# Mutating a nanobody against ribosomal protein uL13

The target is large ribosomal subunit protein uL13 from the Parcubacteria group.

Target sequence: MPAAITRKIHVVDAAGQTVGRLASSIALILQGKNKAVYAPNRDCGDTVIIKNIRRAVFTGKKIGQKKYFHYSGYPGGMRQDLLQDLWSKNPASVFVRVVKQMLPDNTLRKKWLRRLKFEAEDLKTR

Starting nanobody, numbered sequentially along the chain: QVQLQESGGGLVQAGGSLRLSCAASGTDISGNLVGWYRQAPGKEREFVATIILNISPNYADSVKGRFTISRDNAKNTVYLQMNSLKPEDTAVYYCAVNVRGRWRRGKYLIYWGQGTQVTVSS

Folding the sequences together gives this model.
């Protein structure tokens, strides 16, 4: 019988941390790569609650320059949003997107991302 | 180029202590998952301990309570304090760092040190 998976809950303070570096560490924790029981086909990662995501920093000038594209579902509906605008409105969603880009594209990724959580105040849209 | 240099191994009697060091260059360990692994002759390399962020470290069951992983971000160095050593702890100890690959989304590269021999006599 495979060993039972015990999951911990971690609270991680994002204040003053570089978004890219923090996201890289969070991605490894969500995959369970820091745990002895890690296996690539096993969902063994822990839950992470991020505090103070609005106080995380971007390296250089990327926040004012980076653009995200998405399809709105209407003809001619390709949009671009500046990272700065998305960050000001919904920083948690931006962070989830950054972490997602650092995770392998496999059937476990949705489960990993469900365990990435935020404080209620940081979930409010501005 | 990422490089890892282990030191602090040696011969020690059972019940003794050793402190291993792993100095890193070419990457910042504070932003990466860093760990210790060991390989005894004729056995597969096994997990010993890992450290990432400020969350509690993980340890193999066989070393819990005896070994402590820590790091000094200013020196870019990871340590393994090994207390109450047993002959079963005899192995080559390797440090490793997981670094995100620049060219592949979702890929991490594992860099290994050369290893340091720990021998525990009865």
């Amino acid at each position: 019988m495979p060993a039972a998976i015990t999951r911990k809950i971690h609270v991680v303070d994002a204040a003053g941390q570089t978004v890219g570096r923090l996201a890289s560490s969070i991605a490894l924790i969500l995959q369970g790569k820091n745990k002895a029981v890690y296996a690539p086909n096993r969902d063994c990662g822990d839950t992470v609650i991020i505090k103070n995501i609005r106080r995380a920093v971007f390296t250089g000038k990327k926040i004012g320059q980076k653009k995200y594209f998405h399809y709105s579902g209407y003809p001619g509906g390709m949009r671009q949003d500046l990272l700065q605008d998305l960050w000001s409105k919904n920083p948690a969603s931006v962070f989830v997107r950054v972490v997602k880009q650092m995770l392998p594209d496999n059937t476990l990724r949705k489960k990993w991302l469900r365990r990435l959580k935020f404080e209620a105040e940081d979930l409010k849209t501005r | 180029q990422v490089q890892l240099q282990e030191s602090g191994g040696g011969l020690v009697q059972a019940g003794g202590s050793l402190r291993l060091s792993c100095a890193a260059s070419g990457t910042d360990i504070s932003g990466n998952l860093v760990g210790w692994y060991r390989q005894a002759p004729g056995k597969e390399r096994e997990f010993v301990a890992t450290i990432i962020l400020n969350i509690s470290p993980n340890y193999a069951d066989s070393v819990k309570g005896r070994f402590t992983i820590s790091r000094d971000n200013a020196k870019n160095t990871v340590y393994l304090q090994m207390n109450s050593l047993k002959p079963e702890d005899t192995a080559v100890y390797y440090c490793a760092v997981n670094v995100r690959g620049r060219w592949r989304r979702g890929k991490y590269l594992i860099y290994w040190g050369q290893g340091t021999q720990v021998t525990v006599s009865s």

Every structure and every effect on binding described here is a computational prediction rather than a measurement.

1. L53P, S56Q and R105Y: predicted binding deteriorates sharply versus the starting design, which remains the parent, the best design so far. The binder's Leu53, in CDR2, lies against target Val12, Leu22, Ser25 and Ile29, while its Ser56 and Arg105 only graze the surface. The variant cannot be placed reliably on the target. Proline may cover this largely hydrophobic patch poorly or distort the loop, but the three mutations are not separated.

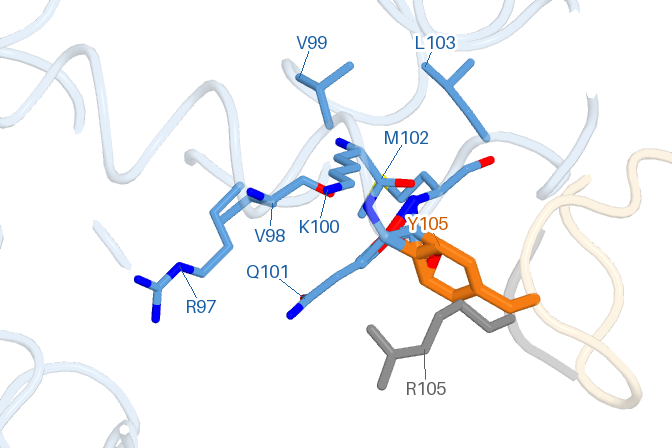
R105Y is shown near target residues Arg97 to Leu103, with the old side chain gray, the new one orange and the target's residues blue. Each close-up shows one of several predicted models, with close polar atoms joined by dashes; some don't hold up in repeat predictions, and the text doesn't count them.

2. Under I55Y and Y108I, the computed affinity moves steeply downward, and the parent is kept. Its Ile55 rests on target His10 and Ile29, and its Tyr108 hydrogen-bonds to target Ser24 while leaning on Leu28. No dependable binding geometry emerges for the variant. Tyrosine may be too bulky for the first site, or isoleucine too short for the second.

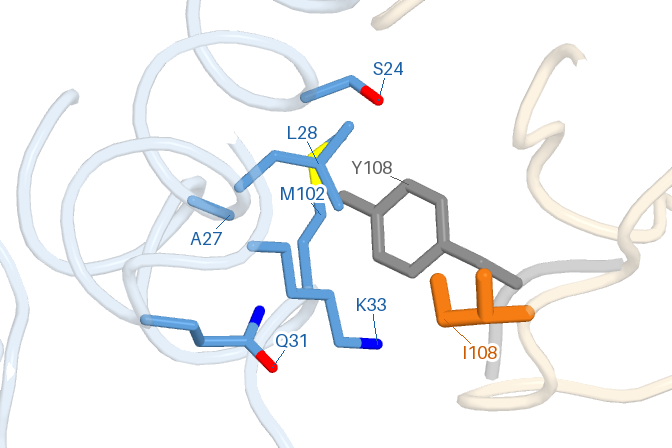
Y108I is overlaid on the parent's pose beside target Ser24, Ala27 and Leu28.

3. Versus the parent, the Y59F, N98K and R100P variant is predicted to be the stronger binder, and it becomes the new parent. In CDR3, Pro100 gives up arginine's packing against target Met102 and just brushes Ser24. The binder's Lys98 lightly touches target Leu28 and Lys33, its Leu33 loses contact with that lysine, and its position 59 has no lasting contact before or after. These contacts do not explain the gain, though proline may stiffen the loop in a useful shape.

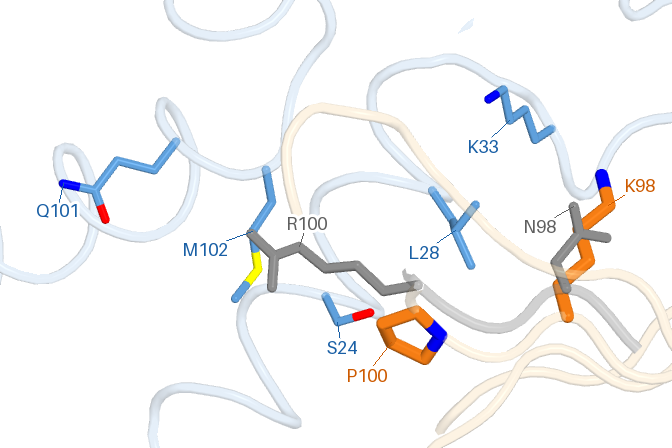
R100P and N98K are shown with target Ser24, Leu28, Lys33 and Met102.

4. When L53Y and S56N are introduced into the parent, modelled binding declines greatly, and both are discarded. The variant has no trustworthy placement. As in round 1, the binder loses both Leu53, seated on target Val12, Leu22 and Ser25, and the peripheral Ser56. The leucine is the likelier cause, since a long, flat tyrosine may fit poorly where a branched aliphatic group sits.

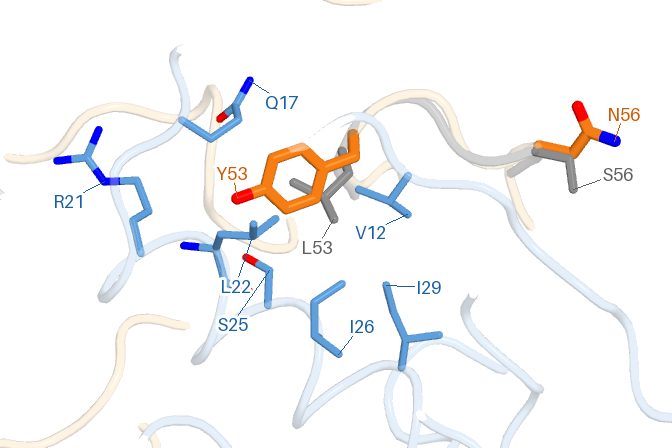
L53Y and S56N are shown with target Val12, Leu22, Ser25 and Ile29.

5. In the presence of L33A, I52P and P57D, predicted binding appears greatly diminished, so the parent stands. Its Leu33 and Ile52 both pack against target Leu28 and Asn34, with the isoleucine also reaching Ser25 and Ile29; its Pro57 merely skims target Lys8. The variant's position is uncertain, but trimming two central hydrophobic side chains plausibly removes much of this packing.

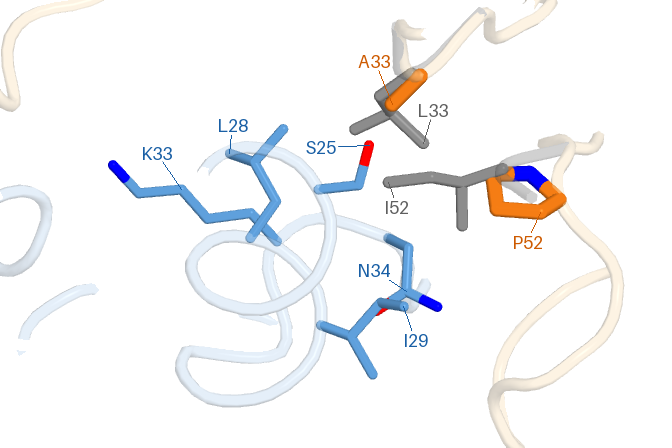
I52P and L33A are overlaid on the parent's pose near target Ser25, Leu28, Ile29 and Asn34.

6. The computed affinity of the D28V and L53Y variant comes out far behind the parent's, and neither mutation is kept. In CDR1, valine cannot maintain Asp28's salt bridge to target Arg21. The binder's Tyr53 still meets target Val12 and Leu22, but leaves Ser25, reaches Gln17 and hydrogen-bonds to the Asp13 backbone. New contacts, even hydrogen bonds, need not add up to a better interface.

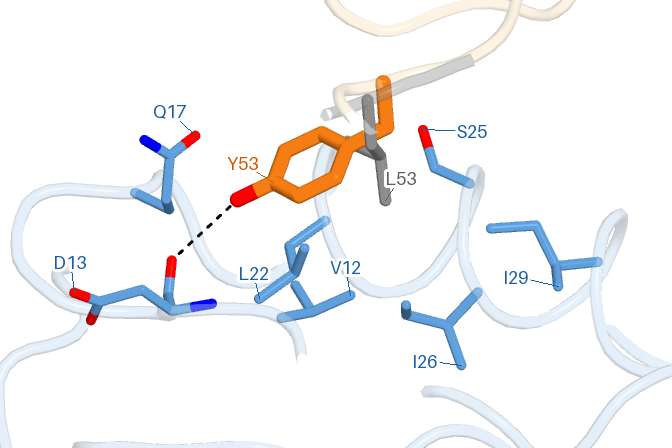
L53Y is shown among target Val12, Asp13, Gln17 and Leu22.

7. N58D and R105P: predicted binding improves over the parent, and both mutations are carried forward. Binder position 58 stays against target Lys35 while its hydrogen bond shifts from the backbone of target Asn34 to that of Ala36. The binder's Pro105, like the arginine it replaces, only grazes the surface around target Gln101. Both mutations lower the binder's net charge, which may suit this basic target, but neither can be credited alone.

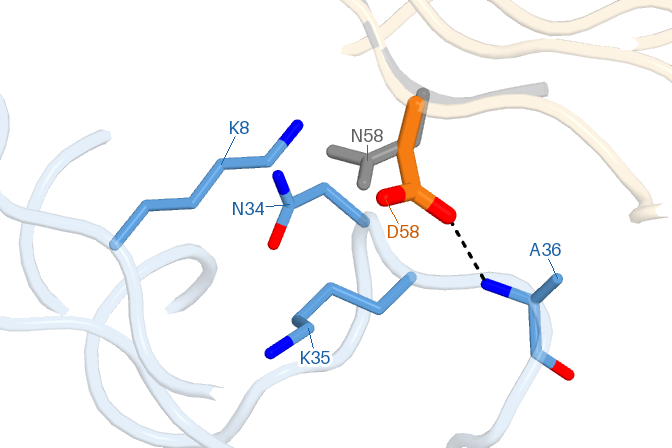
N58D is shown with target Lys8, Asn34, Lys35 and Ala36.

8. Under I52Y and D58E, the expected affinity falls steeply, leaving the parent unchanged. The variant yields no convincing complex. The binder's Ile52 nestles among target Ser25, Leu28, Ile29 and Asn34, where there may be no room for an aromatic ring. Glutamate preserves the charge at binder position 58, but its extra length could disrupt the hydrogen bond to target Ala36.

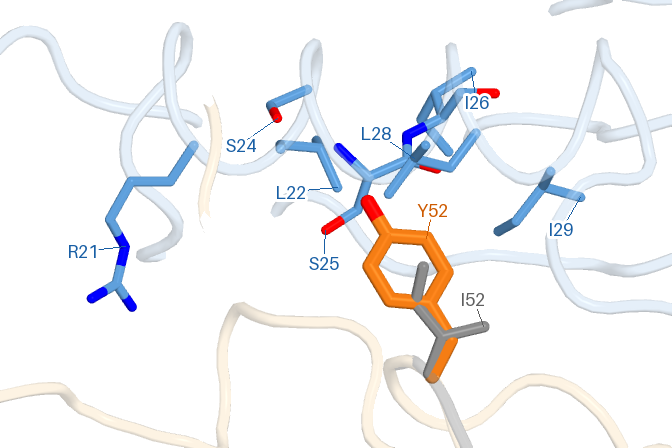
I52Y is overlaid on the parent's pose against target Ser25, Leu28 and Ile29.

9. The G31T, I55V and P105R variant is predicted to bind about as well as the parent, which is retained. The binder's Thr31 keeps glycine's backbone hydrogen bond to target Ser25, and its Val55 covers target His10 and Ile29 as isoleucine does, suggesting that a smaller branched side chain suffices. Binder Arg105 and Lys98 settle against target Gln101 and Leu28, respectively, with no net benefit.

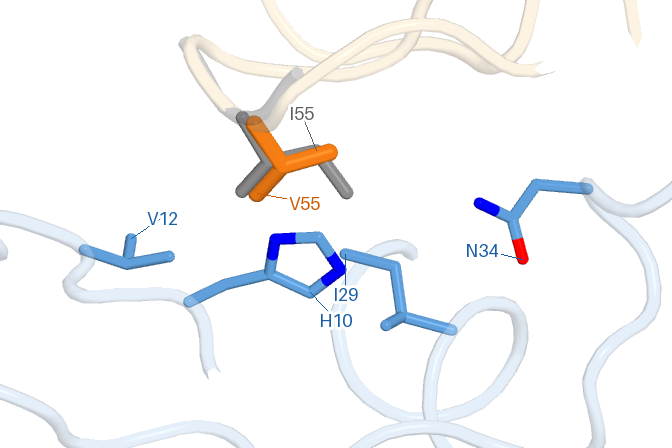
I55V is shown with target His10, Val12, Ile29 and Asn34.

10. When G106A and Y108F are introduced, modelled binding holds steady, and the parent stays. The binder's Ala106 adds packing against target Met102 and Leu103, and its Lys98 again meets target Leu28. Its Phe108 loses tyrosine's hydrogen bonds to target Ser24 but lies against Ser24 and Leu28. The ring seems to matter more than the hydroxyl, unless the added packing masks a loss.

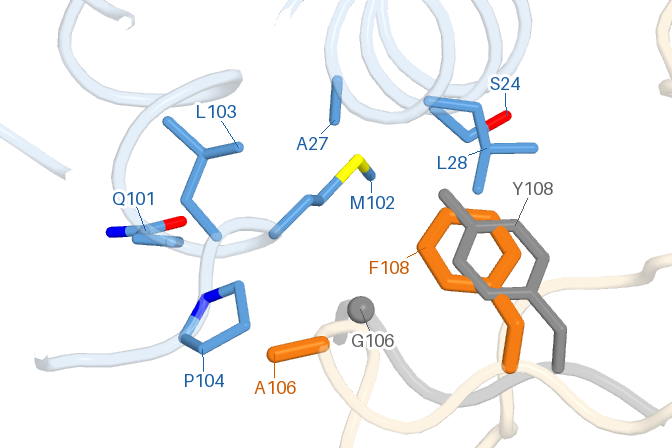
Y108F and G106A are shown with target Ser24, Leu28, Met102 and Leu103.

11. In the presence of D28T and G106A, predicted binding appears essentially unaffected, and neither is adopted. The binder's Thr28 forfeits the salt bridge to target Arg21, while its Ala106 rests on target Met102. The bridge thus looks dispensable, at least alongside this alanine, which points to L53Y as the likelier source of the loss in round 6.

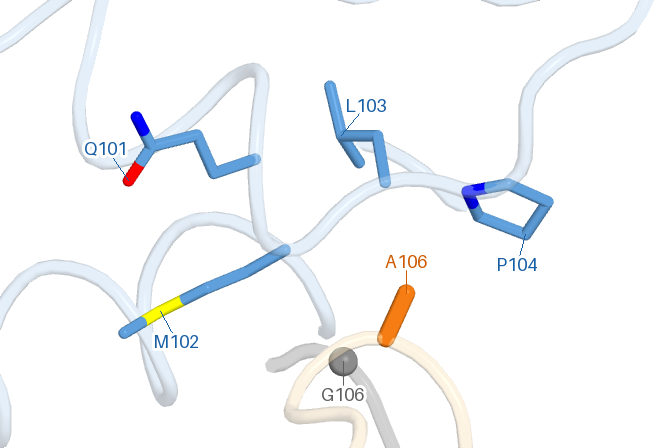
G106A is shown beside target residues Gln101 to Pro104.

12. The computed affinity of the S30R and G106K variant comes out about even with that of the parent, which is kept. Both original residues make only glancing contact. The binder's Lys106 now stretches along target Gln101, Met102 and Leu103 but approaches Arg109, and its Arg30 sits near target Arg21. Repulsion between like charges may cancel the extra packing.

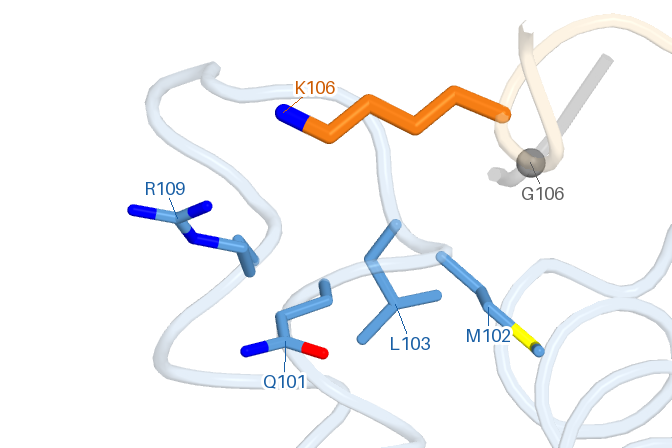
G106K is shown with target Gln101, Met102, Leu103 and Arg109.

13. G31T and I110R: predicted binding improves, and this variant becomes the parent. The binder's Thr31 retains the backbone hydrogen bond to target Ser25 and adds a hydrogen bond to Arg21, which also gains one from the backbone of binder Asp28. Binder Lys98 packs against target Leu28, though near the like-charged Lys33. Binder position 110 makes no stable contact in either form. The firmer hold on target Arg21 may explain the gain, but G31T is also present in the neutral round 9, so I110R could contribute indirectly.

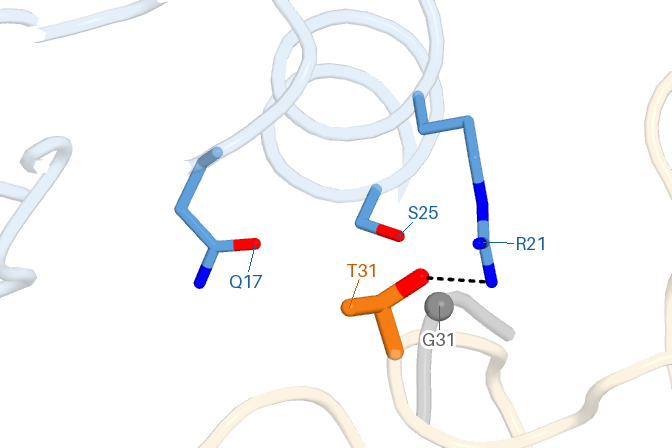
G31T is shown with target Gln17, Arg21 and Ser25.

14. Under L33E, I55E and Y108H, the predicted affinity drops far below the parent's, and all three are discarded. No reliable binding mode is found. The glutamates replace hydrophobic side chains that cover target Leu28 and Ile29, where burying a charge is probably costly. Histidine also offers a smaller, more polar ring to target Ser24 and Leu28.

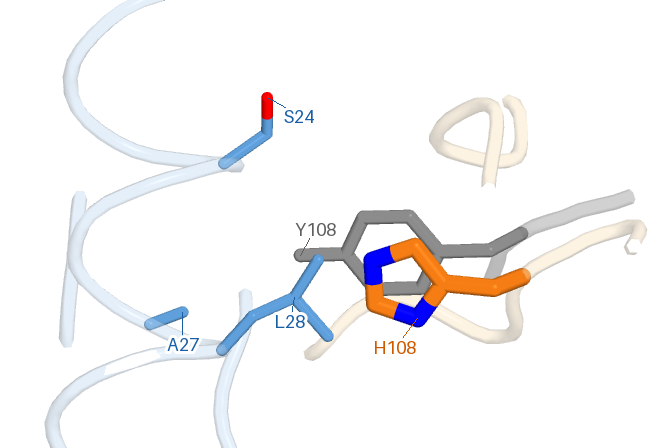
Y108H is overlaid on the parent's pose near target Ser24, Ala27 and Leu28.

15. Versus the parent, the N32D and L53G variant is expected to be much the weaker binder, so the parent stands. The variant's placement is again uncertain. The binder's Asn32 only brushes target Arg21 and Ser25, whereas its Leu53 covers target Val12, Leu22 and Ser25. Removing the leucine side chain is therefore the more probable cause.

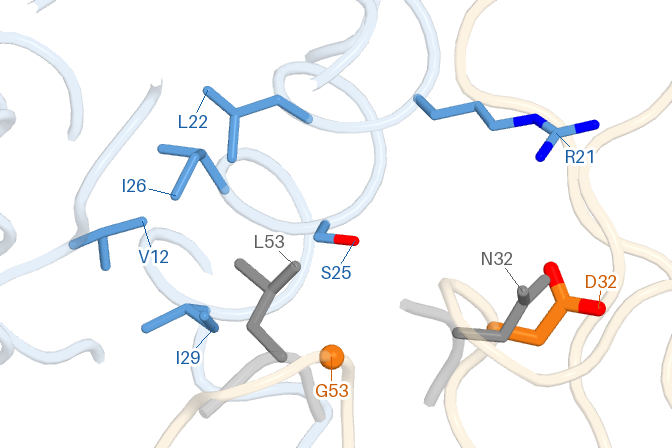
L53G and N32D are shown with target Val12, Arg21, Leu22 and Ser25.

The best design overall comes from round 13 and carries G31T, N58D, Y59F, N98K, R100P, R105P and I110R. It is predicted to bind far better than the starting nanobody, and its interface is modelled with confidence.

Final sequence: QVQLQESGGGLVQAGGSLRLSCAASGTDISTNLVGWYRQAPGKEREFVATIILNISPDFADSVKGRFTISRDNAKNTVYLQMNSLKPEDTAVYYCAVKVPGRWRPGKYLRYWGQGTQVTVSS

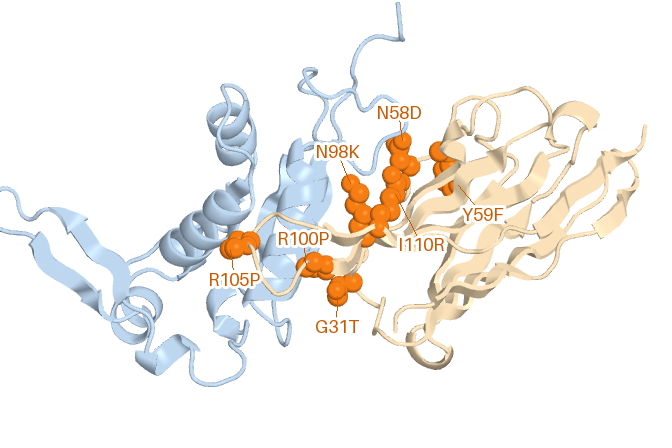
The final complex is shown with the target pale blue, the binder pale orange and the side chains that differ from the start as orange spheres.

The predictions favor a binder that covers target Val12, Leu22, Leu28 and Ile29 with aliphatic side chains: leucine at binder positions 33 and 53, isoleucine at 52, and isoleucine or valine at 55. Tyrosine or phenylalanine at binder position 108 extends this surface over target Ser24 and Leu28. Around it, the preferred design has Thr31 bonding to target Arg21 and Ser25, Asp58 against target Lys35 and Ala36, and prolines at 100 and 105, although each arrives with other mutations. The binder's Phe47 and Thr50 also hold the target loop from Asn34 to Ala36, but are never varied.

Binder positions 28, 30, 105 and 106 appear more tolerant of change. The predictions disfavor variants that put proline, glycine, alanine, tyrosine or glutamate at the aliphatic positions where they are tried, and every variant that replaces the binder's Leu53 fares far worse.